The site on this MarR family transcriptional regulator from the Parcubacteria group posed a problem of mixed chemistry. An antibody Fv had to cover a nonpolar helical patch while accommodating the charged side chains beside it and the exposed backbone of a nearby loop.

Target sequence: MNNLLSFFLLLAKADAIMTRRLSCHGLTFADFMILHYLNEAPEGKMRRIDLAESIGLTASSITRMLIPMEKIGLISRDVNERDARARYASLTPAGKNLLDDATETIKNKIEDMITDQQRNNIPELTKTLSSIIH

Starting Fv: VH: QVQLVQSGAEVKKPGASVKVSCKASGYTISRYATSWVRQAPGQGLEWMGVILVDGKTKYAQKLQGRVTMTTDTSTSTAYMELRSLRSDDTAVYYCARIEGLYPIVWGQGTTVTVSS VL: DIQMTQSPSSLSASVGDRVTITCRASEDIGYYLSWYQQKPGKAPKLLIYAADILQTGVPSRFSGSGSGTDFTLTISSLQPEDFATYYCQQVEDGYTFGQGTKLEIK

Structure prediction before any mutation:
């Protein structure tokens, strides 16, 4: 039980460390996750409800986070979608540029934190974590 | 070294226009949104507007129709032009680079004085 | 437009004091709030973004808290160099600033 609690406390600390590292980009880690998942999505776009599910937040929380990103031009609404009732968010070129810079920052931090041997263990650790948090 | 260097102080008469420049070094101006903020003597900060990466602009409602914000990628310079100047436009004018959602890198400010 | 109201408009404090400045938004802005320090004749300096995240290079005696409509900037032990005017700004929609809080040394 103490090891299980410690594991989740360390995950929270990792989030805080990554958020702190992103301060040079004016991003939280949650903001970074939005940009990241949009970039991973087919054609660079996702429905807002699917984005919420991928991040583990409510649809209303995601909608609230997307408003300032759209206003500053990091994301856009897809105006060419066939179903006008579907609510999609798309990554813009400006959003992609910011994501690329932020991803480089995160990768450099990770490289400073881990050894090559630890890196080899990451795929199995990722699989285990995914099975726990759904 | 990311830096924003603004043009020098200006003295203008009511009804004239002023165009303040903001030269970016260490980055390409068109890669980031640029915000403009002014501060009248002894007063607080007032947001004026923003020019986005795609060239779209958003202006403070009270300045609509009097302000134009542009960029020139070839010189890596942002511009803010304020027309039909009034004495209450006397202020220090700042440009700032938007990092993510927030203005983080600021220019040194440009004093514009409007007097008869 | 989202209105930002700071309290107090000014305050006097001594070196070593704990100082608290508040900012209230007219609408729920989530955590989309930043705090700035401005010294006379200088451009504003970002201290805190996303309500509680300390900008790189800012001393740890500065902290932010709050979400929704009520936000607080705290200086845990005032230093002589903290003598400045402080502004909040919402970045949810329209980027409006609070009116400022002038911090003077006793």

All structures and changes in binding described here were predicted, not measured. Residues are numbered sequentially along each chain rather than by an antibody scheme. Each mutant was built on, and compared with, the best design so far, called the template.

## Light-chain E92F

Light-chain E92F was predicted to leave the hold on the target far tighter than in the starting design. In CDR-L3, the glutamate had rested against target I67 alone, whereas phenylalanine reached target R64, I67 and P68. The ring probably suited this surface because it could cover nonpolar side chains and the arginine stem without burying a charge. Elsewhere, heavy-chain R31 gained hydrogen bonds to target N97, and a few contacts lapsed. The mutant became the template.

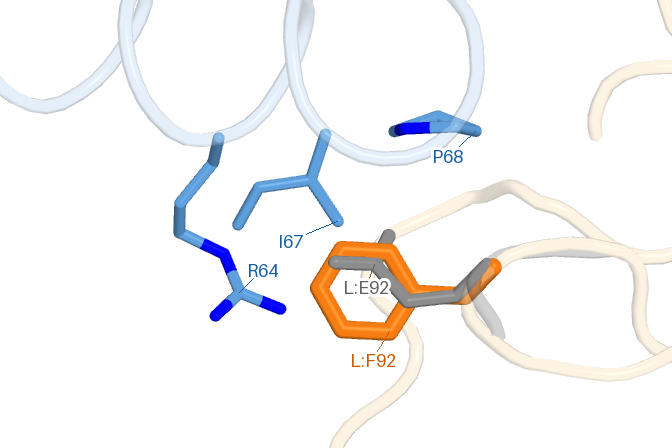
Light-chain E92F is shown with the old side chain in gray, the new one in orange, and target R64, I67 and P68 in blue. Each close-up shows one of several predicted models, with close polar atoms joined by dashes; a bond that most other predictions lack is treated as absent in the text.

## Light-chain G30S

Light-chain G30S tied with the template in predicted binding and was not kept. Glycine and serine at this CDR-L1 position both only grazed target R64, so the added hydroxyl apparently found no useful partner.

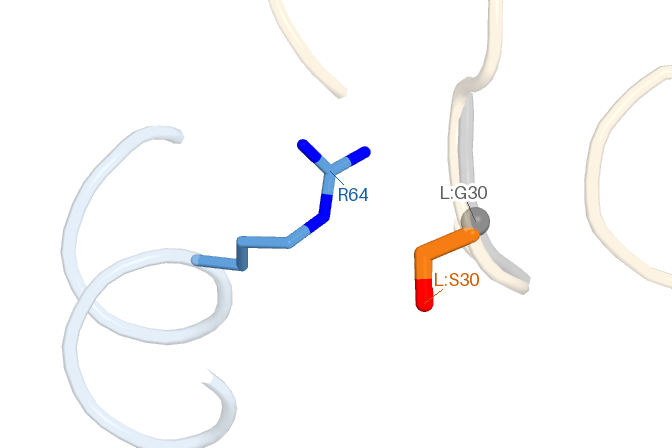
Light-chain G30S is shown beside target R64.

## Heavy-chain R31G/light-chain I53L

Heavy-chain R31G/light-chain I53L was expected to leave the Fv about as able to bind, and the template stood. Glycine in CDR-H1 gave up the arginine's salt bridge to target D101 and its hydrogen bonds to target N97. In CDR-L2, leucine lay against target T19 and T28, as isoleucine had. The lost polar contacts may have been worth little in competition with water, or new packing elsewhere may have offset them.

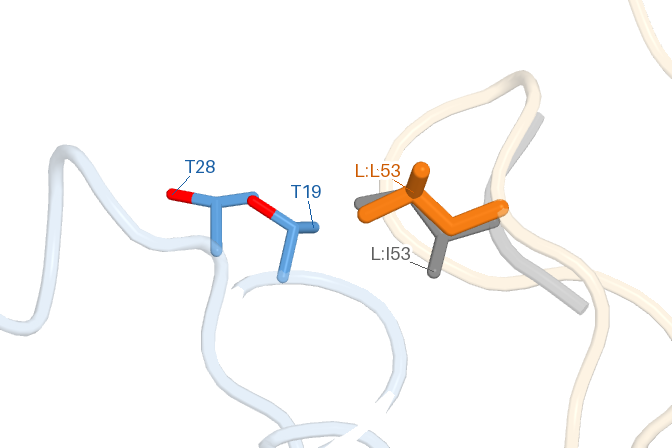
Light-chain I53L is shown with target T19 and T28.

## Light-chain Y31E

Light-chain Y31E left the modelled hold essentially as it was and was set aside. The CDR-L1 tyrosine had only brushed target T28, D31 and M65, and glutamate made no lasting contact. The ring seemed to contribute little in this template.

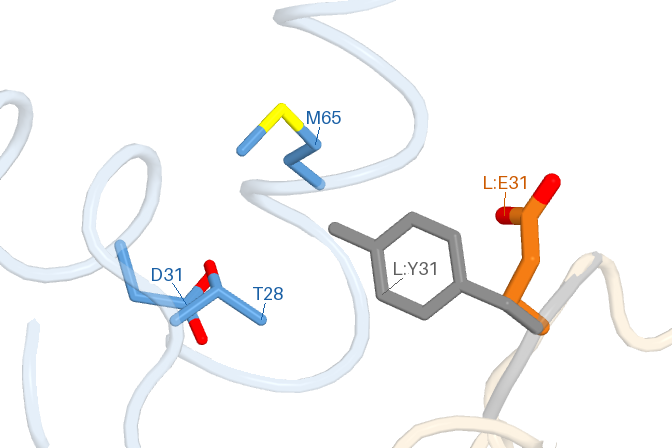
Light-chain Y31E is shown near target T28, D31 and M65.

## Heavy-chain R31K/light-chain I53G

Between heavy-chain R31K/light-chain I53G and the template, computed binding was a tie. Lysine preserved the positive charge but not the contacts with target N97 and D101, and glycine lost the packing against target T19 and T28. Both positions therefore appeared tolerant, although gains elsewhere, including a hydrogen bond from light-chain Y31 to target D31, may have compensated. Neither mutation was retained.

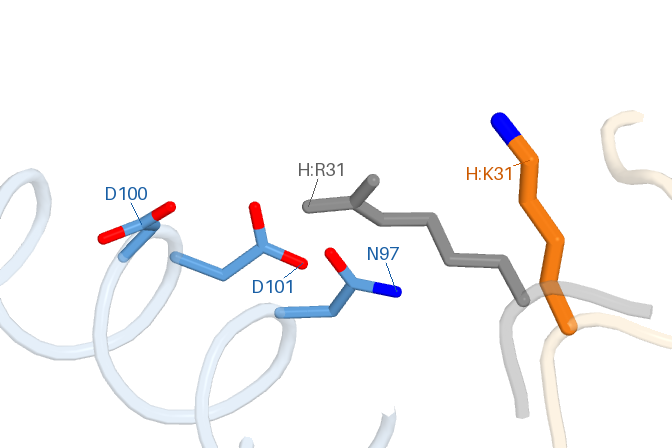
Heavy-chain R31K is shown with target N97, D100 and D101.

## Heavy-chain V53P/E99D

The heavy-chain V53P/E99D mutant was predicted to bind about as well as the template, which stayed in place. Proline in CDR-H2 took over the valine's contact with target A94, and the shorter acid in CDR-H3 still lay against target H25. This preserved packing may explain the tie, despite the loss of hydrogen bonds from heavy-chain R31 and Y32 to target N97 and D101.

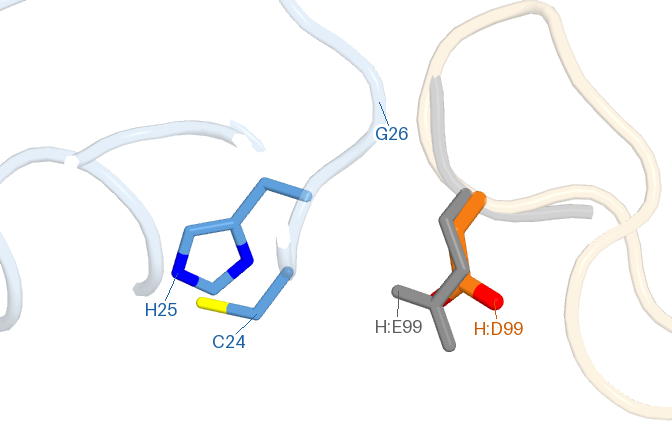
Heavy-chain E99D is shown with target C24, H25 and G26.

## Heavy-chain K58H

Heavy-chain K58H left the predicted grip about the same and was not adopted. Like lysine, histidine at this CDR-H2 position formed a hydrogen bond to the backbone of target K71, suggesting that either donor could serve.

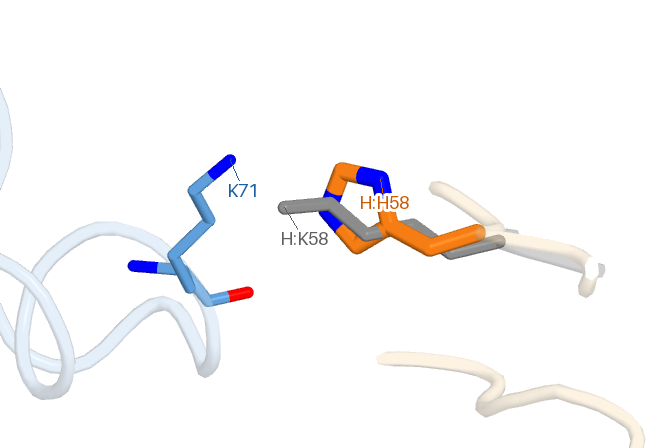
Heavy-chain K58H is shown beside target K71.

## Light-chain Y95F

Light-chain Y95F drew level with the template in modelled binding and did not replace it. Both rings packed from CDR-L3 against target I72, and no other contact changed. The tyrosine hydroxyl thus appeared dispensable against this nonpolar partner.

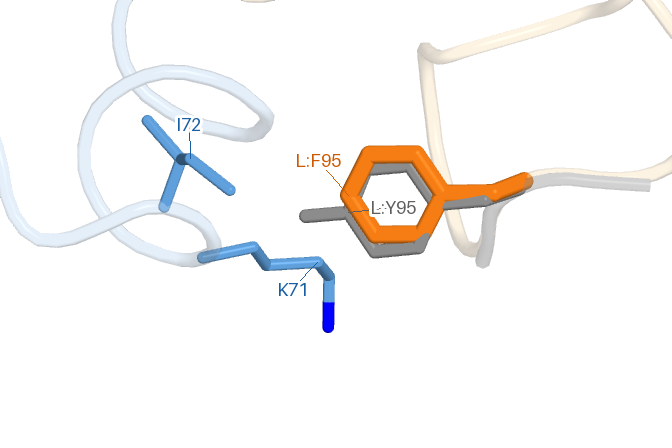
Light-chain Y95F is shown with target K71 and I72.

## Heavy-chain L52K

Heavy-chain L52K was predicted to leave the Fv far less able to bind and was rejected. The CDR-H2 leucine had packed against target I72, whereas lysine found no stable contact. The Fv also shifted on the target, and heavy-chain R31 and Y32 lost hydrogen bonds to target N97 and D101. A charged group is costly to strip of water, and it probably disrupted the nonpolar cluster around target I72.

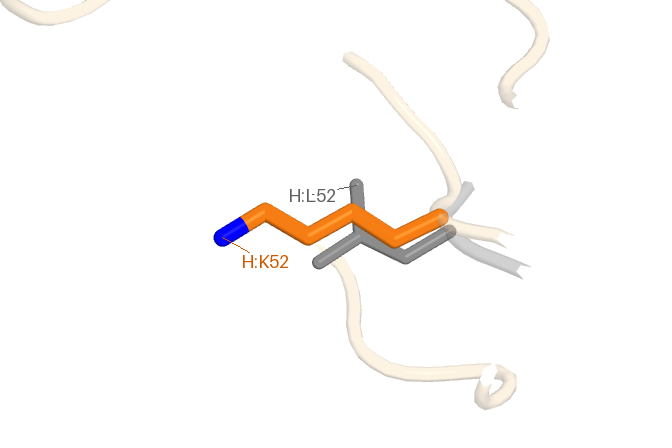
Heavy-chain L52K is shown with the old binder laid onto the new pose and no target residue close enough to draw.

## Light-chain Y32H/G94W

Light-chain Y32H/G94W tightened the predicted hold relative to the template. Histidine in CDR-L1 kept the tyrosine's contact with target P68. In CDR-L3, where glycine had made no lasting contact, tryptophan lay against target K71, whose backbone lost its hydrogen bond from heavy-chain K58. Light-chain Y31 also gained packing against target M65.

An indole covering the long lysine side chain was a plausible source of the gain, but neither mutation was tested alone. Both joined light-chain E92F in the template.

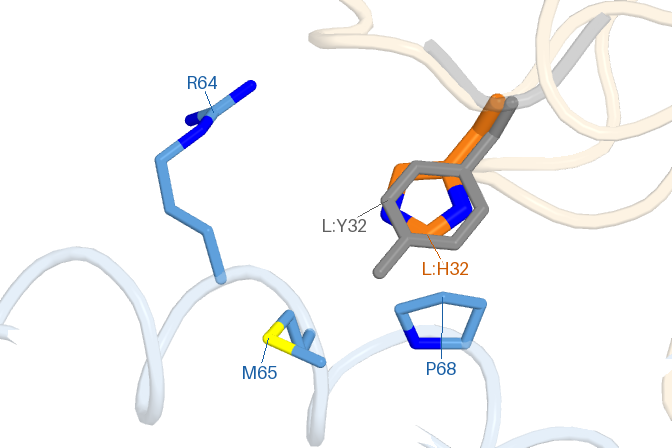
Light-chain Y32H is shown with target R64, M65 and P68.

## Light-chain L33F

Light-chain L33F against the new template was a tie in computed binding, and it was not kept. Neither side chain at this CDR-L1 position engaged the target steadily. A new contact between light-chain Q55 and target S23 brought no evident benefit.

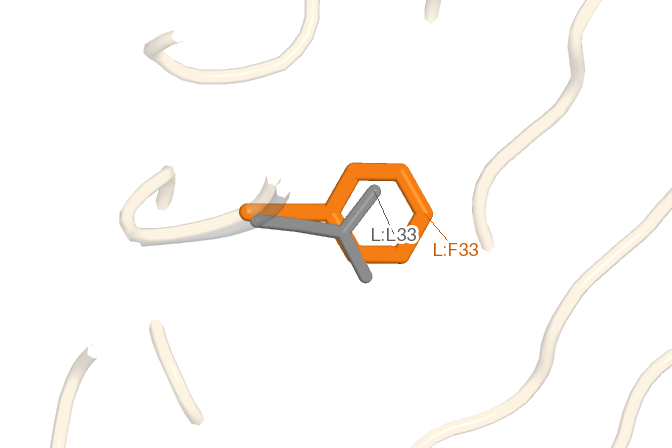
Light-chain L33F is shown with no target residue near enough to draw.

## Heavy-chain T28P/E99D

Heavy-chain T28P/E99D was expected to leave the Fv just as able to bind, so the template was unchanged. Neither threonine nor proline in CDR-H1 held a contact with the target. Aspartate again replaced glutamate against target H25, where the length of the acid seemed unimportant.

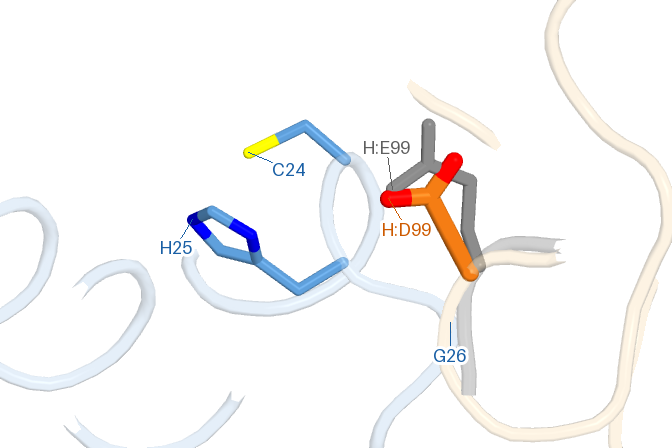
Heavy-chain E99D is shown beside target C24, H25 and G26.

## Heavy-chain S30T/E99D

Heavy-chain S30T/E99D left the computed hold as it was and was not carried forward. The extra methyl group in CDR-H1 established no contact where serine had none, and the acid still met target H25. Both conservative changes apparently offered the target nothing new.

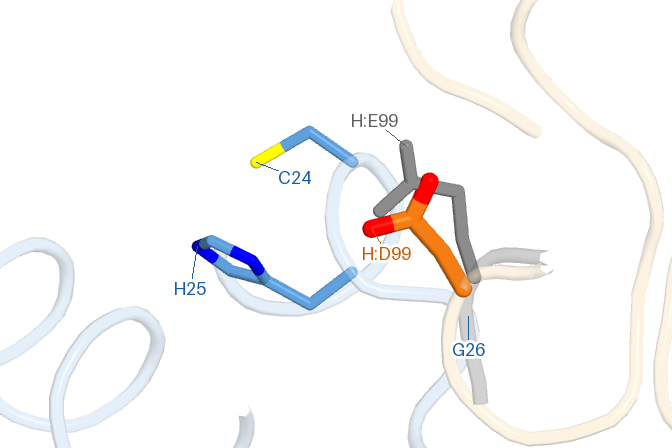
Target C24, H25 and G26 are drawn around heavy-chain E99D.

## Light-chain Y49P/L54R

Between light-chain Y49P/L54R and the template, neither had the advantage in predicted binding. The framework tyrosine had covered target S23, G26 and L27 and hydrogen-bonded to the L27 backbone, and proline lost all of this. In CDR-L2, leucine had only skimmed target S23, while arginine packed against target R20 and bonded to it through its own backbone, though this brought two positive charges together. Light-chain Q55 also gained a hydrogen bond to target S23. Gains and losses may have cancelled, and the template stood.

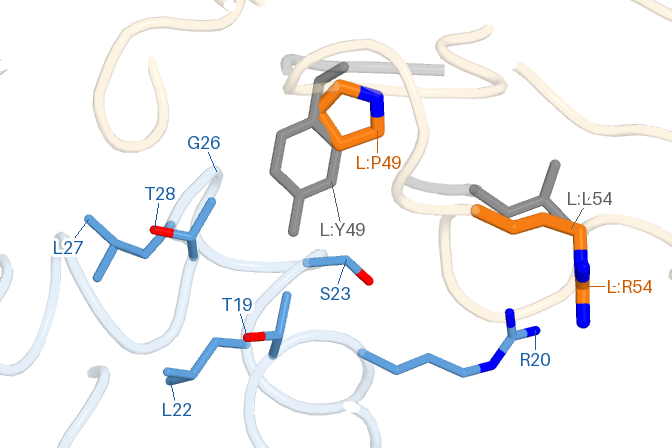
Light-chain Y49P/L54R is shown with target residues including R20, S23, G26 and L27.

## Heavy-chain A33P

The heavy-chain A33P mutant was modelled as about equally able to bind and was not retained. Proline in CDR-H1 reached target I72, which alanine had not steadily touched in this template. The contacts did not explain why the added packing brought no gain.

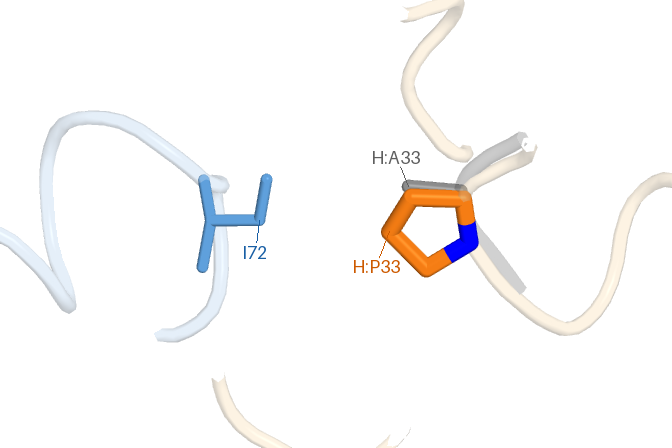
Heavy-chain A33P is shown beside target I72.

## Heavy-chain L52R/L101D

Heavy-chain L52R/L101D left the predicted hold far looser and was rejected. In the template, heavy-chain L52 had touched target I72, and heavy-chain L101 in CDR-H3 had covered target P68, M69 and I72. The mutant could not be placed reliably on the target, so its contacts were unknown. Two charges facing a nonpolar patch were the likely cause. The earlier heavy-chain L52K result suggested that the arginine might suffice, and the cost of the aspartate was not isolated.

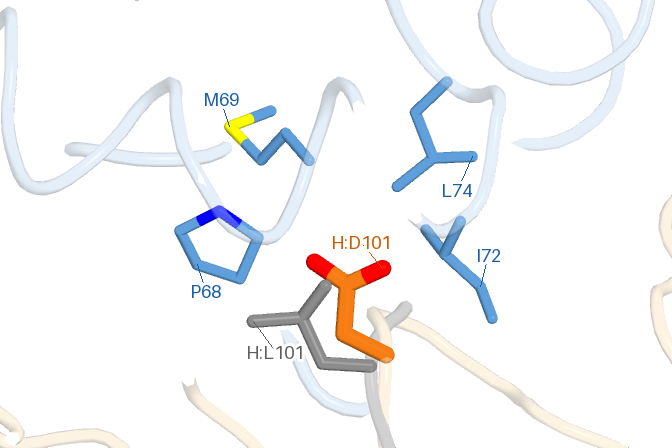
Heavy-chain L101D is shown with the mutant laid onto the template's pose, near target P68, M69, I72 and L74.

## The best design and what the predictions favored

The best design carried light-chain Y32H/E92F/G94W with an unchanged heavy chain. It was predicted to bind far better than the starting Fv, and its interface was modelled with confidence.

Final Fv: VH: QVQLVQSGAEVKKPGASVKVSCKASGYTISRYATSWVRQAPGQGLEWMGVILVDGKTKYAQKLQGRVTMTTDTSTSTAYMELRSLRSDDTAVYYCARIEGLYPIVWGQGTTVTVSS VL: DIQMTQSPSSLSASVGDRVTITCRASEDIGYHLSWYQQKPGKAPKLLIYAADILQTGVPSRFSGSGSGTDFTLTISSLQPEDFATYYCQQVFDWYTFGQGTKLEIK

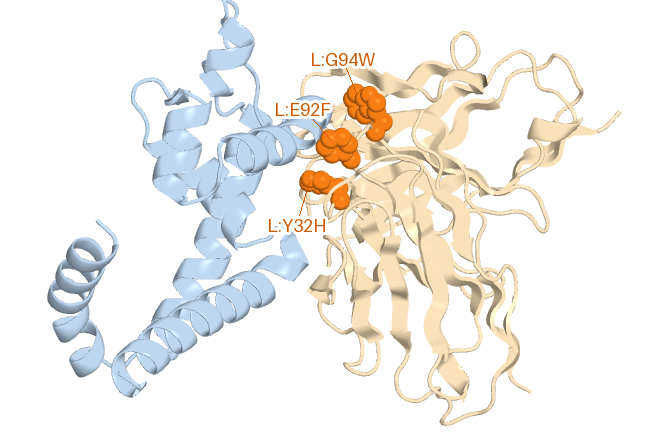
The final complex is shown with the target in pale blue, the binder in pale orange and the side chains that differ from the start as orange spheres.

The predictions favored nonpolar coverage of the target helix from R64 to I72. Phenylalanine at light-chain 92 gave the one large gain, and light-chain H32 and W94 helped as a pair. Heavy-chain L52, I98 and L101 supplied aliphatic packing around target I72, although heavy-chain I98 was never varied, and either tyrosine or phenylalanine served at light-chain 95.

Around this patch, light-chain D28 and D93 formed salt bridges with target R64 and K71, and the backbone of heavy-chain G100 bonded to that of target H25, but their importance went untested. Mutants that removed the contacts of heavy-chain R31, light-chain Y49 or light-chain I53 were tolerated, and conservative or noncontacting changes gained nothing. The predictions chiefly argued against replacing the central leucines with charged residues, clearly at heavy-chain 52 and possibly at heavy-chain 101.